# Fitting an antibody to a charged face of PurS

A surface rich in lysines and carboxylates poses a chemical problem: water already satisfies those groups, and a binder must repay the cost of displacing it. This site, on the phosphoribosylformylglycinamidine synthase subunit PurS from Bacteria candidate phyla, combined a charged helix, an acidic strand and loops bearing small nonpolar side chains.

Target sequence: MFKVKIYISLKEGVADPQGITIKNALDSLGYSGVERVRYGKYLQVYLKNSDKKKLQKKIDDMCKKILVNPVIESYEYEIEEVK

Starting antibody Fv: VH: QVQLPESGPRLVKPSETLSLTCSVSGESISGHRSFWTWIRQHPGKGLEWIGNIYDRADAYYSPSLKTRLTISIDTSKNQFYLRLNSATAADTAVYYCARATSKRKEKGGGHEIKDVWGQGTTVTVSS VL: DIVMTQSPLSLPVTPGEPASISCRSSQSLELRSRNMWVDWYLQKPGQSPQLLIYLNSYRASGVPDRFSGSGSGTYFTLKISRVEAEDVGVYYCMQNYHIIETFGQGTKVEIK

Predicted starting complex, target first:
Amino acid sequence: MFKVKIYISLKEGVADPQGITIKNALDSLGYSGVERVRYGKYLQVYLKNSDKKKLQKKIDDMCKKILVNPVIESYEYEIEEVK
Amino acid sequence: QVQLPESGPRLVKPSETLSLTCSVSGESISGHRSFWTWIRQHPGKGLEWIGNIYDRADAYYSPSLKTRLTISIDTSKNQFYLRLNSATAADTAVYYCARATSKRKEKGGGHEIKDVWGQGTTVTVSS
Amino acid sequence: DIVMTQSPLSLPVTPGEPASISCRSSQSLELRSRNMWVDWYLQKPGQSPQLLIYLNSYRASGVPDRFSGSGSGTYFTLKISRVEAEDVGVYYCMQNYHIIETFGQGTKVEIK
Repeated sequence: MFKVKIYISLKEGVADPQGITIKNALDSLGYSGVERVRYGKYLQVYLKNSDKKKLQKKIDDMCKKILVNPVIESYEYEIEEVK
Repeated sequence: QVQLPESGPRLVKPSETLSLTCSVSGESISGHRSFWTWIRQHPGKGLEWIGNIYDRADAYYSPSLKTRLTISIDTSKNQFYLRLNSATAADTAVYYCARATSKRKEKGGGHEIKDVWGQGTTVTVSS
Repeated sequence: DIVMTQSPLSLPVTPGEPASISCRSSQSLELRSRNMWVDWYLQKPGQSPQLLIYLNSYRASGVPDRFSGSGSGTYFTLKISRVEAEDVGVYYCMQNYHIIETFGQGTKVEIK
């Protein structure tokens, strides 16, 4: 079985209301020096597969079809074999 | 194989709307595999990105053109369009359409590249 | 906006010579994987642009291995180990790290 760690972030320049809200909250709590906050998504997808190349194609297909908006987001992933 | 012929008037008068069509062949524009791009090149100058559109009509534009620019898609005709209002001589250029598609990285992840380009169409804005 | 600045803007070469083109970005293009989000395009005379290098160092399909890309942070280099006549044209670096995409000004490579 494989554990796929998927890191999804907004492209630079894309509006990030959650990041702005978090920064404002940090400012209100007195944390100095916070210049910006960027909010992202982290997914763990557990898959059975016997071929790592077939697994990579499947993950990229899932990202392009549903997990990632390719216009405003970028993604990177790591594959880990687990029991 | 995918081809992206551009079409539209070669001459546009100042203050009128510049309108171009990109016809997509060899791939469905609504297939969620790619998104679509307009790029222009002024005479003797370099390339300038105009904007991108995804198949559900979400579009992102160059800030310098945003107030005059509409990019749209017609899935039934397998076409996407450029409409630039209030044309001026500064809009004279060769206009390209291009396909943006995700290229898989060896270490995992995707990166959008412009892998198919139209042949370009010259639009002159002059009285 | 991220400004992409190329140097030189004109590069006359002799066939068989190496060539080097630089591109500087106004901010870092580094991804968390340490890949650099810069692409290189070649526009041959009378043709549409074509992808040459993506993610700084990966050659597009069919691109000869005499082409290589390198660099980090804000400074990137395209190298041609031995220029051939078919390599003439205008080379552009490009970023889509930012939602607003930008090209460099172009470097015209021509046979002297």

Every structure and outcome here was computed, and nothing was measured. H: and L: mark the antibody's heavy and light chains, numbered sequentially rather than by an antibody scheme; unprefixed residues belong to the target. The starting Fv served as the first working design.

## L:H98->F and L:I99->L

Compared with the working design, L:H98->F and L:I99->L in CDR-L3 produced much looser predicted binding and were dropped. L:H98 had rested against E12 and G13. L:I99 had made a backbone hydrogen bond to E12 and nestled among G13, V14, V71 and I72. The variant could not be placed reliably, so the loss could not be traced to either mutation or to any contact.

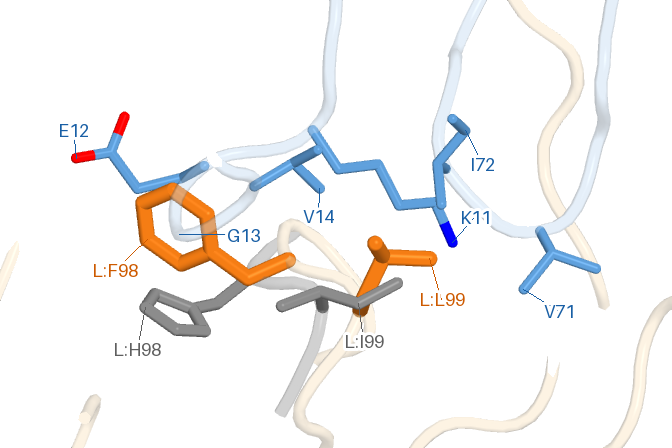
L:I99->L and L:H98->F, laid onto the earlier pose near E12, G13, V14, V71 and I72, with old side chains gray, new ones orange and target residues blue. Here and below, any dashes link polar atoms that lie close in one sampled model; a bond that most other predictions lack is treated as absent in the text.

## H:E106->D

H:E106->D in CDR-H3 raised predicted affinity and was carried forward. The glutamate had only grazed Q56, and the shorter aspartate made no lasting contact. Elsewhere, H:Y54 and H:S102 gained hydrogen bonds to K64, and L:N96 gained one to K11, while the H:K105 salt bridge to E76 disappeared. The benefit was probably indirect, perhaps through a change in loop shape.

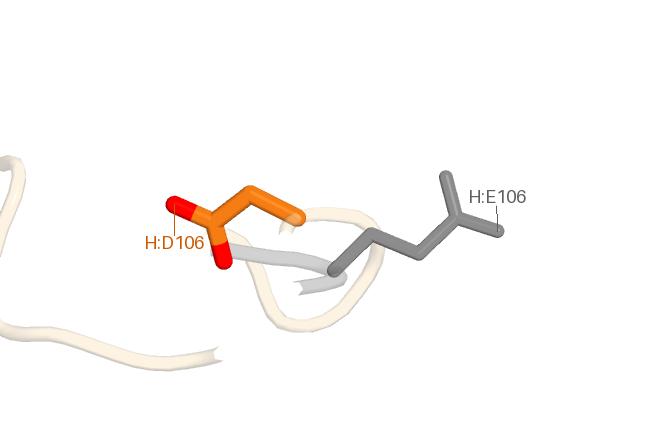
H:E106->D, with no target residue close enough to be drawn.

## H:D58->K, L:R32->K and L:Y97->L

Following H:D58->K, L:R32->K and L:Y97->L, the modelled complex was less stable, and the set was discarded. In CDR-L1, L:R32 had hydrogen-bonded to Y7 and E76 and formed a salt bridge with E78; lysine merely brushed Y7 and E76. Lysine keeps the charge but lacks arginine's flat, multi-donor guanidinium, which may have mattered. However, H:K58 also lost contact with V71, and L:L97 traded packing against E12 for a backbone hydrogen bond, so no single cause emerged.

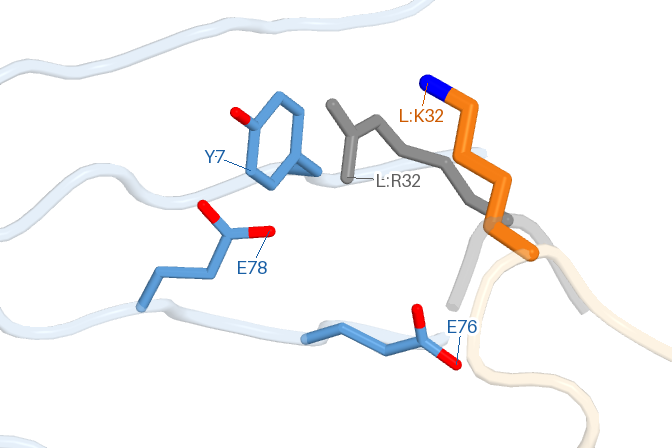
L:R32->K beside Y7, E76 and E78.

## L:S33->R

The L:S33->R variant was predicted to bind less tightly than the working design and was set aside. This CDR-L1 serine had hydrogen-bonded to E76 through both backbone and side chain. Arginine gave up those bonds and formed a salt bridge with E78, while L:R32 lost its own and paired with E76 instead. The added charge apparently reshuffled partners at the cost of well-placed hydrogen bonds.

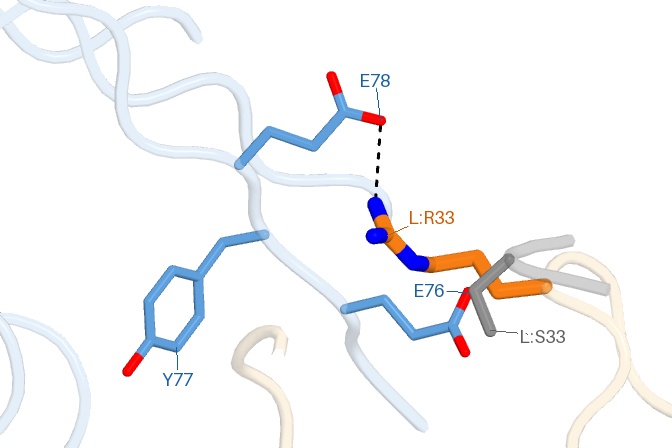
L:S33->R beside E76, Y77 and E78.

## H:E112->D and L:S33->R

Together, H:E112->D and L:S33->R produced looser predicted binding and were not kept. L:R33 reached the Y77 backbone, but the serine's bonds to E76 and the L:R32 bridge to E78 were again lost. In CDR-H3, H:112 shifted from slight contact with K64 to slight contact with K11 and P70. Since the arginine was unfavorable alone, this design said little about the aspartate.

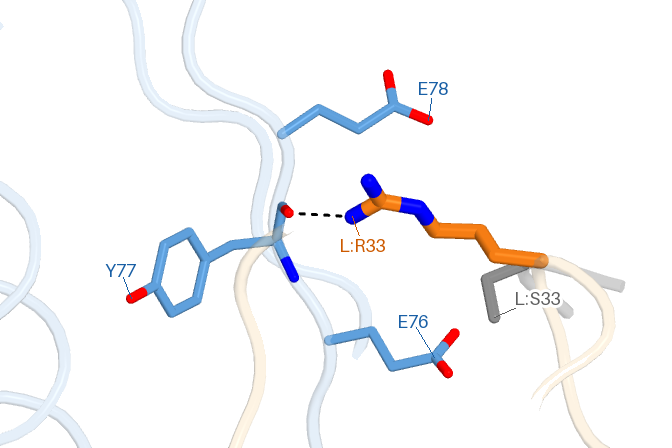
L:S33->R in the double mutant, near E76, Y77 and E78.

## H:Y54->N and H:G109->D

H:Y54->N with H:G109->D sharply lowered predicted affinity, so the working design stood. The CDR-H2 tyrosine had covered P70 and V71 and hydrogen-bonded to the K64 backbone. Asparagine kept V71 and bonded to N69, but lost P70 and K64. Meanwhile, H:D109 in CDR-H3 brought a negative charge close to E76. Lost aromatic packing and charge repulsion were both plausible causes.

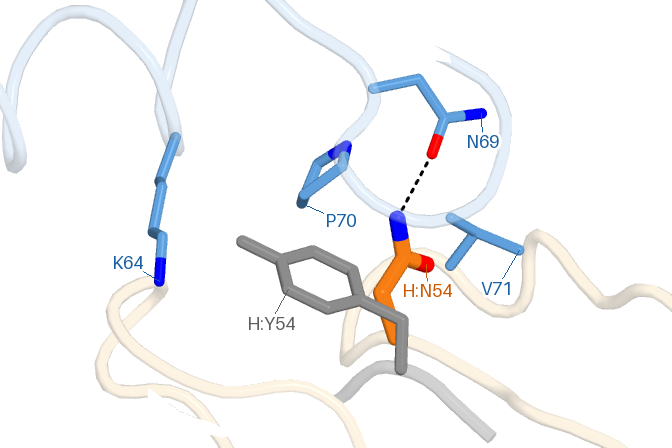
H:Y54->N near K64, N69, P70 and V71.

## H:H32->F and H:D58->E

After H:H32->F and H:D58->E, the modelled complex was more stable, and both entered the working design. In CDR-H1, histidine had touched only K65, whereas phenylalanine lay across D61, K64 and K65, and neighboring H:R33 gained a salt bridge to D61. Lysine's long hydrocarbon stem can offer a ring a nonpolar surface even on a charged helix. H:E58 kept the V71 contact, and its contribution was not separated out.

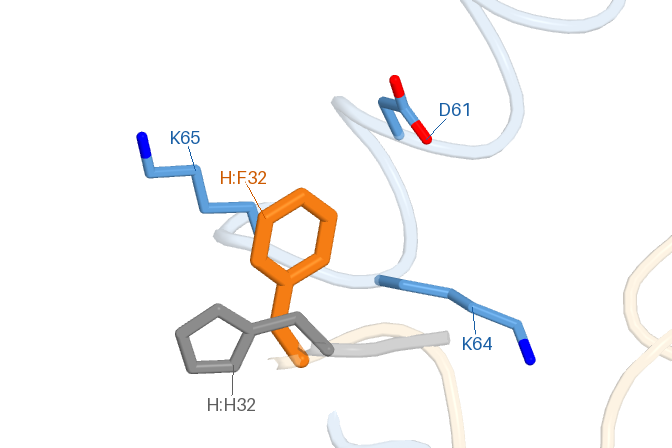
H:H32->F against D61, K64 and K65.

## H:F32->T

The H:F32->T variant was computed to bind less tightly than the working design and was dropped. Threonine held none of the ring's contacts with D61, K64 and K65, and the H:S102 hydrogen bond to K64 also vanished. This single mutation suggested that the position needed enough bulk to reach the helix.

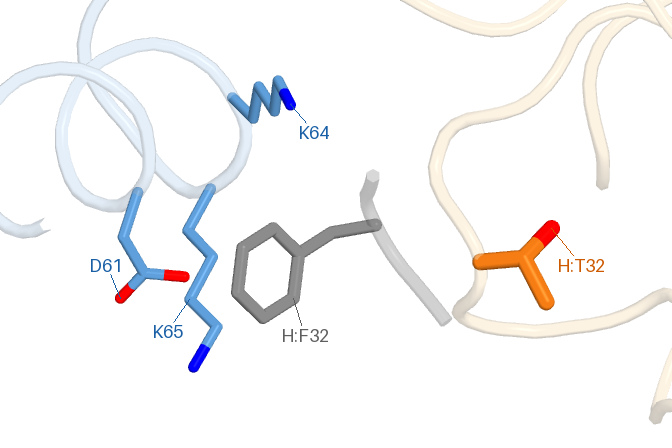
H:F32->T near D61, K64 and K65.

## H:F35->N

H:F35->N in CDR-H1 produced far looser predicted binding and was discarded. The phenylalanine had only skimmed P70, and asparagine made no persistent contact, so direct contacts hardly explained the large loss. H:F32 also slipped off D61, hinting that a ring at H:35 supported the surrounding loop.

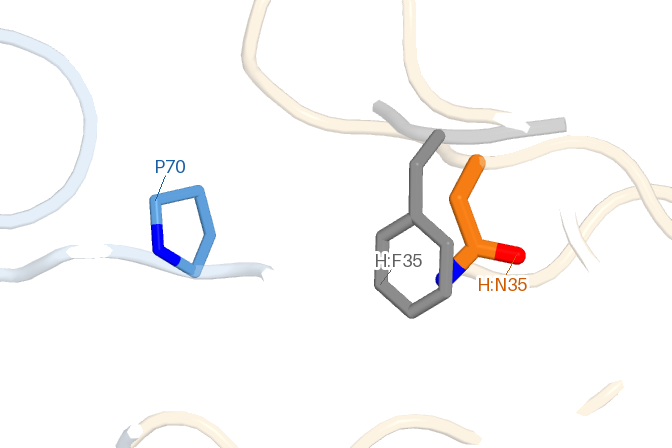
H:F35->N near P70.

## H:K107->I

H:K107->I in CDR-H3 left predicted affinity about at baseline and was not adopted. Lysine had marginal contact with Y77, and isoleucine had no stable partner. Tolerance of so different a side chain suggested a position peripheral to the interface.

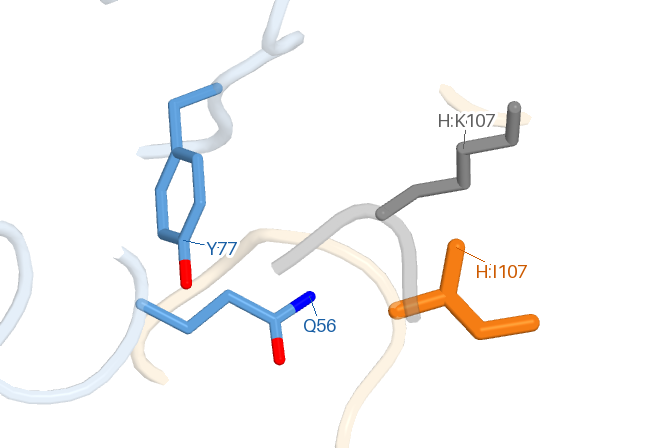
H:K107->I near Q56 and Y77.

## H:F35->Y, H:G108->L and H:E112->D

With H:F35->Y, H:G108->L and H:E112->D, the complex was predicted to be more stable, and all were carried forward. H:D112 formed a salt bridge with K64, which glutamate had only grazed. H:Y35 retained a ring without consistently touching the target, H:L108 brushed Y77, and H:G110 lost its backbone hydrogen bond to Y75. The bridge offered a plausible explanation, but none of these mutations was tested alone.

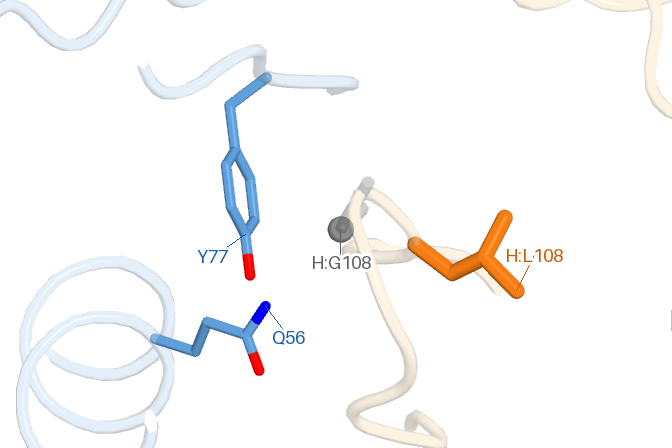
H:G108->L near Q56 and Y77.

## H:G109->E and H:D112->L

The variant carrying H:G109->E and H:D112->L was predicted to bind far less tightly than the working design and was dropped. Glycine had lain lightly against D60, Y75, E76 and Y77; glutamate pressed a like charge against E76, echoing the earlier aspartate. Leucine exchanged the K64 salt bridge for contact with P70. Either electrostatic change could have been costly.

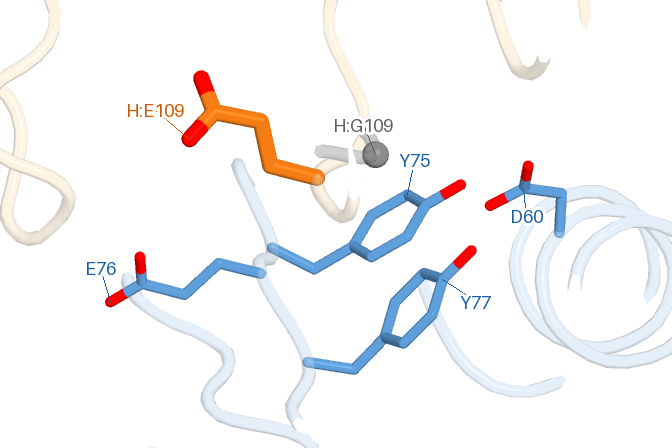
H:G109->E near D60, Y75, E76 and Y77.

## H:F32->T in the H:Y35, H:L108, H:D112 background

In this background, H:F32->T produced much looser predicted binding and was not kept. The ring's helix contacts disappeared again, and H:R33 lost both its D61 salt bridge and its backbone hydrogen bond to K64. The phenylalanine thus seemed to position its neighbor as well as cover the helix.

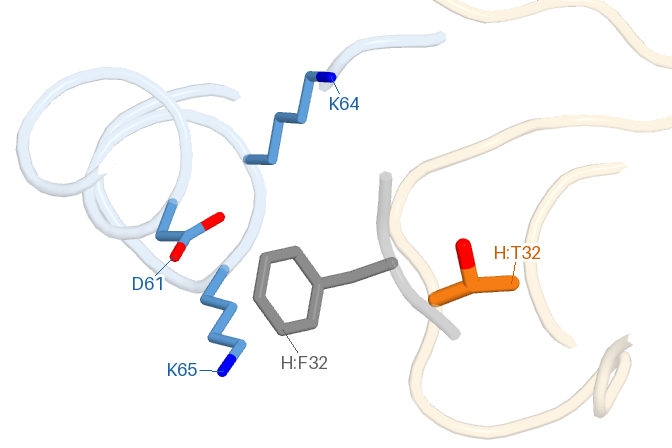
H:F32->T in this background, near D61, K64 and K65.

## H:S102->T and L:S33->R

H:S102->T with L:S33->R greatly lowered predicted affinity, leaving the working design unchanged. The CDR-H3 threonine preserved the hydrogen bond to K64, while L:R33 again traded the E76 bonds for an E78 salt bridge. H:Y54 also left P70, and L:N96 lost a hydrogen bond to K11. The arginine was the familiar suspect, although threonine's extra methyl could have contributed.

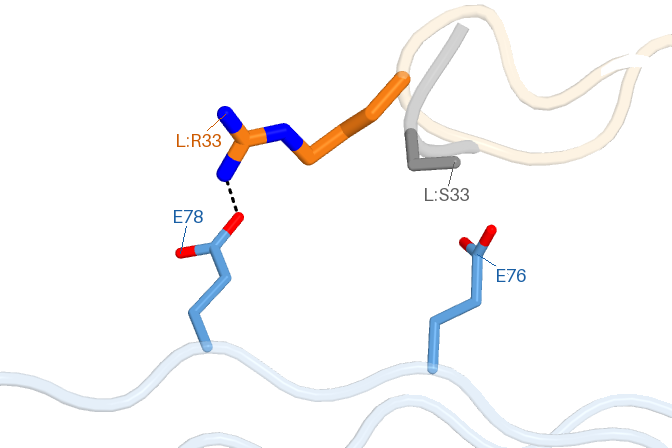
L:S33->R beside E76 and E78.

## H:F32->T, L:S33->R and L:N35->R

Following H:F32->T, L:S33->R and L:N35->R, the modelled complex was less stable, and the set was discarded. Threonine lost the helix contacts, and L:R33 bridged to E78 in place of the serine's bonds to E76. In CDR-L1, L:R35 formed a salt bridge with E76, where asparagine had lacked a regular partner. This may have softened the loss, which was smaller than with H:F32->T alone in this background.

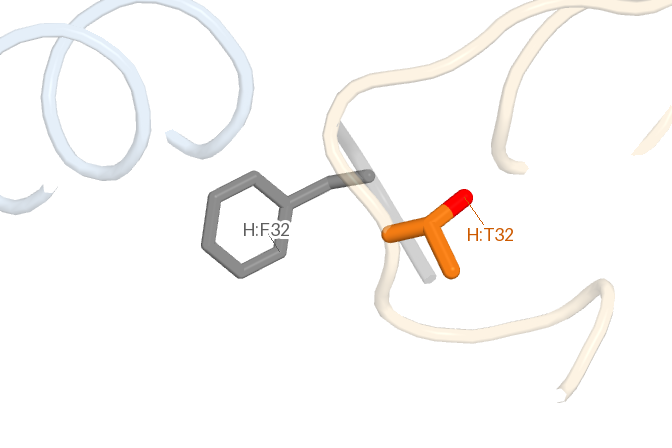
H:F32->T, with the old binder laid onto the new pose and no target residue close enough to be drawn.

## The final design

The best design carried H:H32->F, H:F35->Y, H:D58->E, H:E106->D, H:G108->L and H:E112->D, with the light chain unchanged. It was predicted to bind far better than the start, although its modelled interface was only moderately confident.

Final sequence: VH: QVQLPESGPRLVKPSETLSLTCSVSGESISGFRSYWTWIRQHPGKGLEWIGNIYDRAEAYYSPSLKTRLTISIDTSKNQFYLRLNSATAADTAVYYCARATSKRKDKLGGHDIKDVWGQGTTVTVSS VL: DIVMTQSPLSLPVTPGEPASISCRSSQSLELRSRNMWVDWYLQKPGQSPQLLIYLNSYRASGVPDRFSGSGSGTYFTLKISRVEAEDVGVYYCMQNYHIIETFGQGTKVEIK

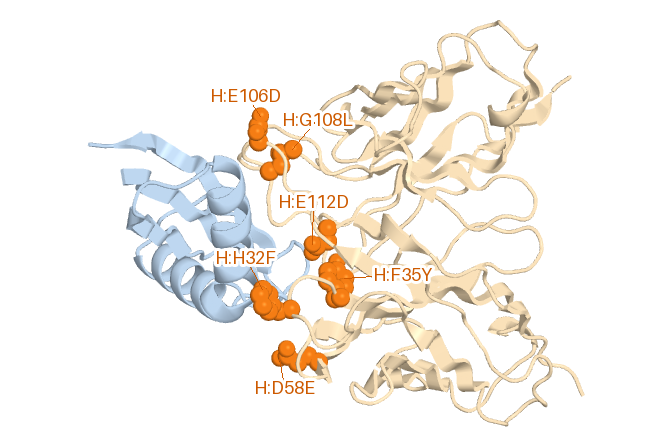
The whole final complex, with the target pale blue, the binder pale orange and side chains that differ from the start as orange spheres.

## What this target wants

On the helix, the predictions favored a ring at H:32 across D61, K64 and K65, beside H:R33 paired with D61. K64 also took a hydrogen bond from H:S102 and a salt bridge from H:D112. An aromatic residue was preferred at H:35, probably as loop support, and the shorter acid at H:106.

On the acidic strand, they favored a small hydrogen-bonding serine at L:33 for E76, with L:R32 reaching Y7 and E78. At the loops, the best models kept H:Y54 over P70 and V71, and L:N96, L:H98 and L:I99 along K11 to V14. The case for L:R32, H:Y54, L:H98 and L:I99 rested on combined mutations, and L:N96 was never varied.

The predictions argued against small polar residues at H:32 or H:35, arginine at L:33 and, less directly, acids at H:109 beside E76 or leucine at H:112. Opposite charge alone was not enough: side chains also had to preserve the hydrogen bonds and packing around them.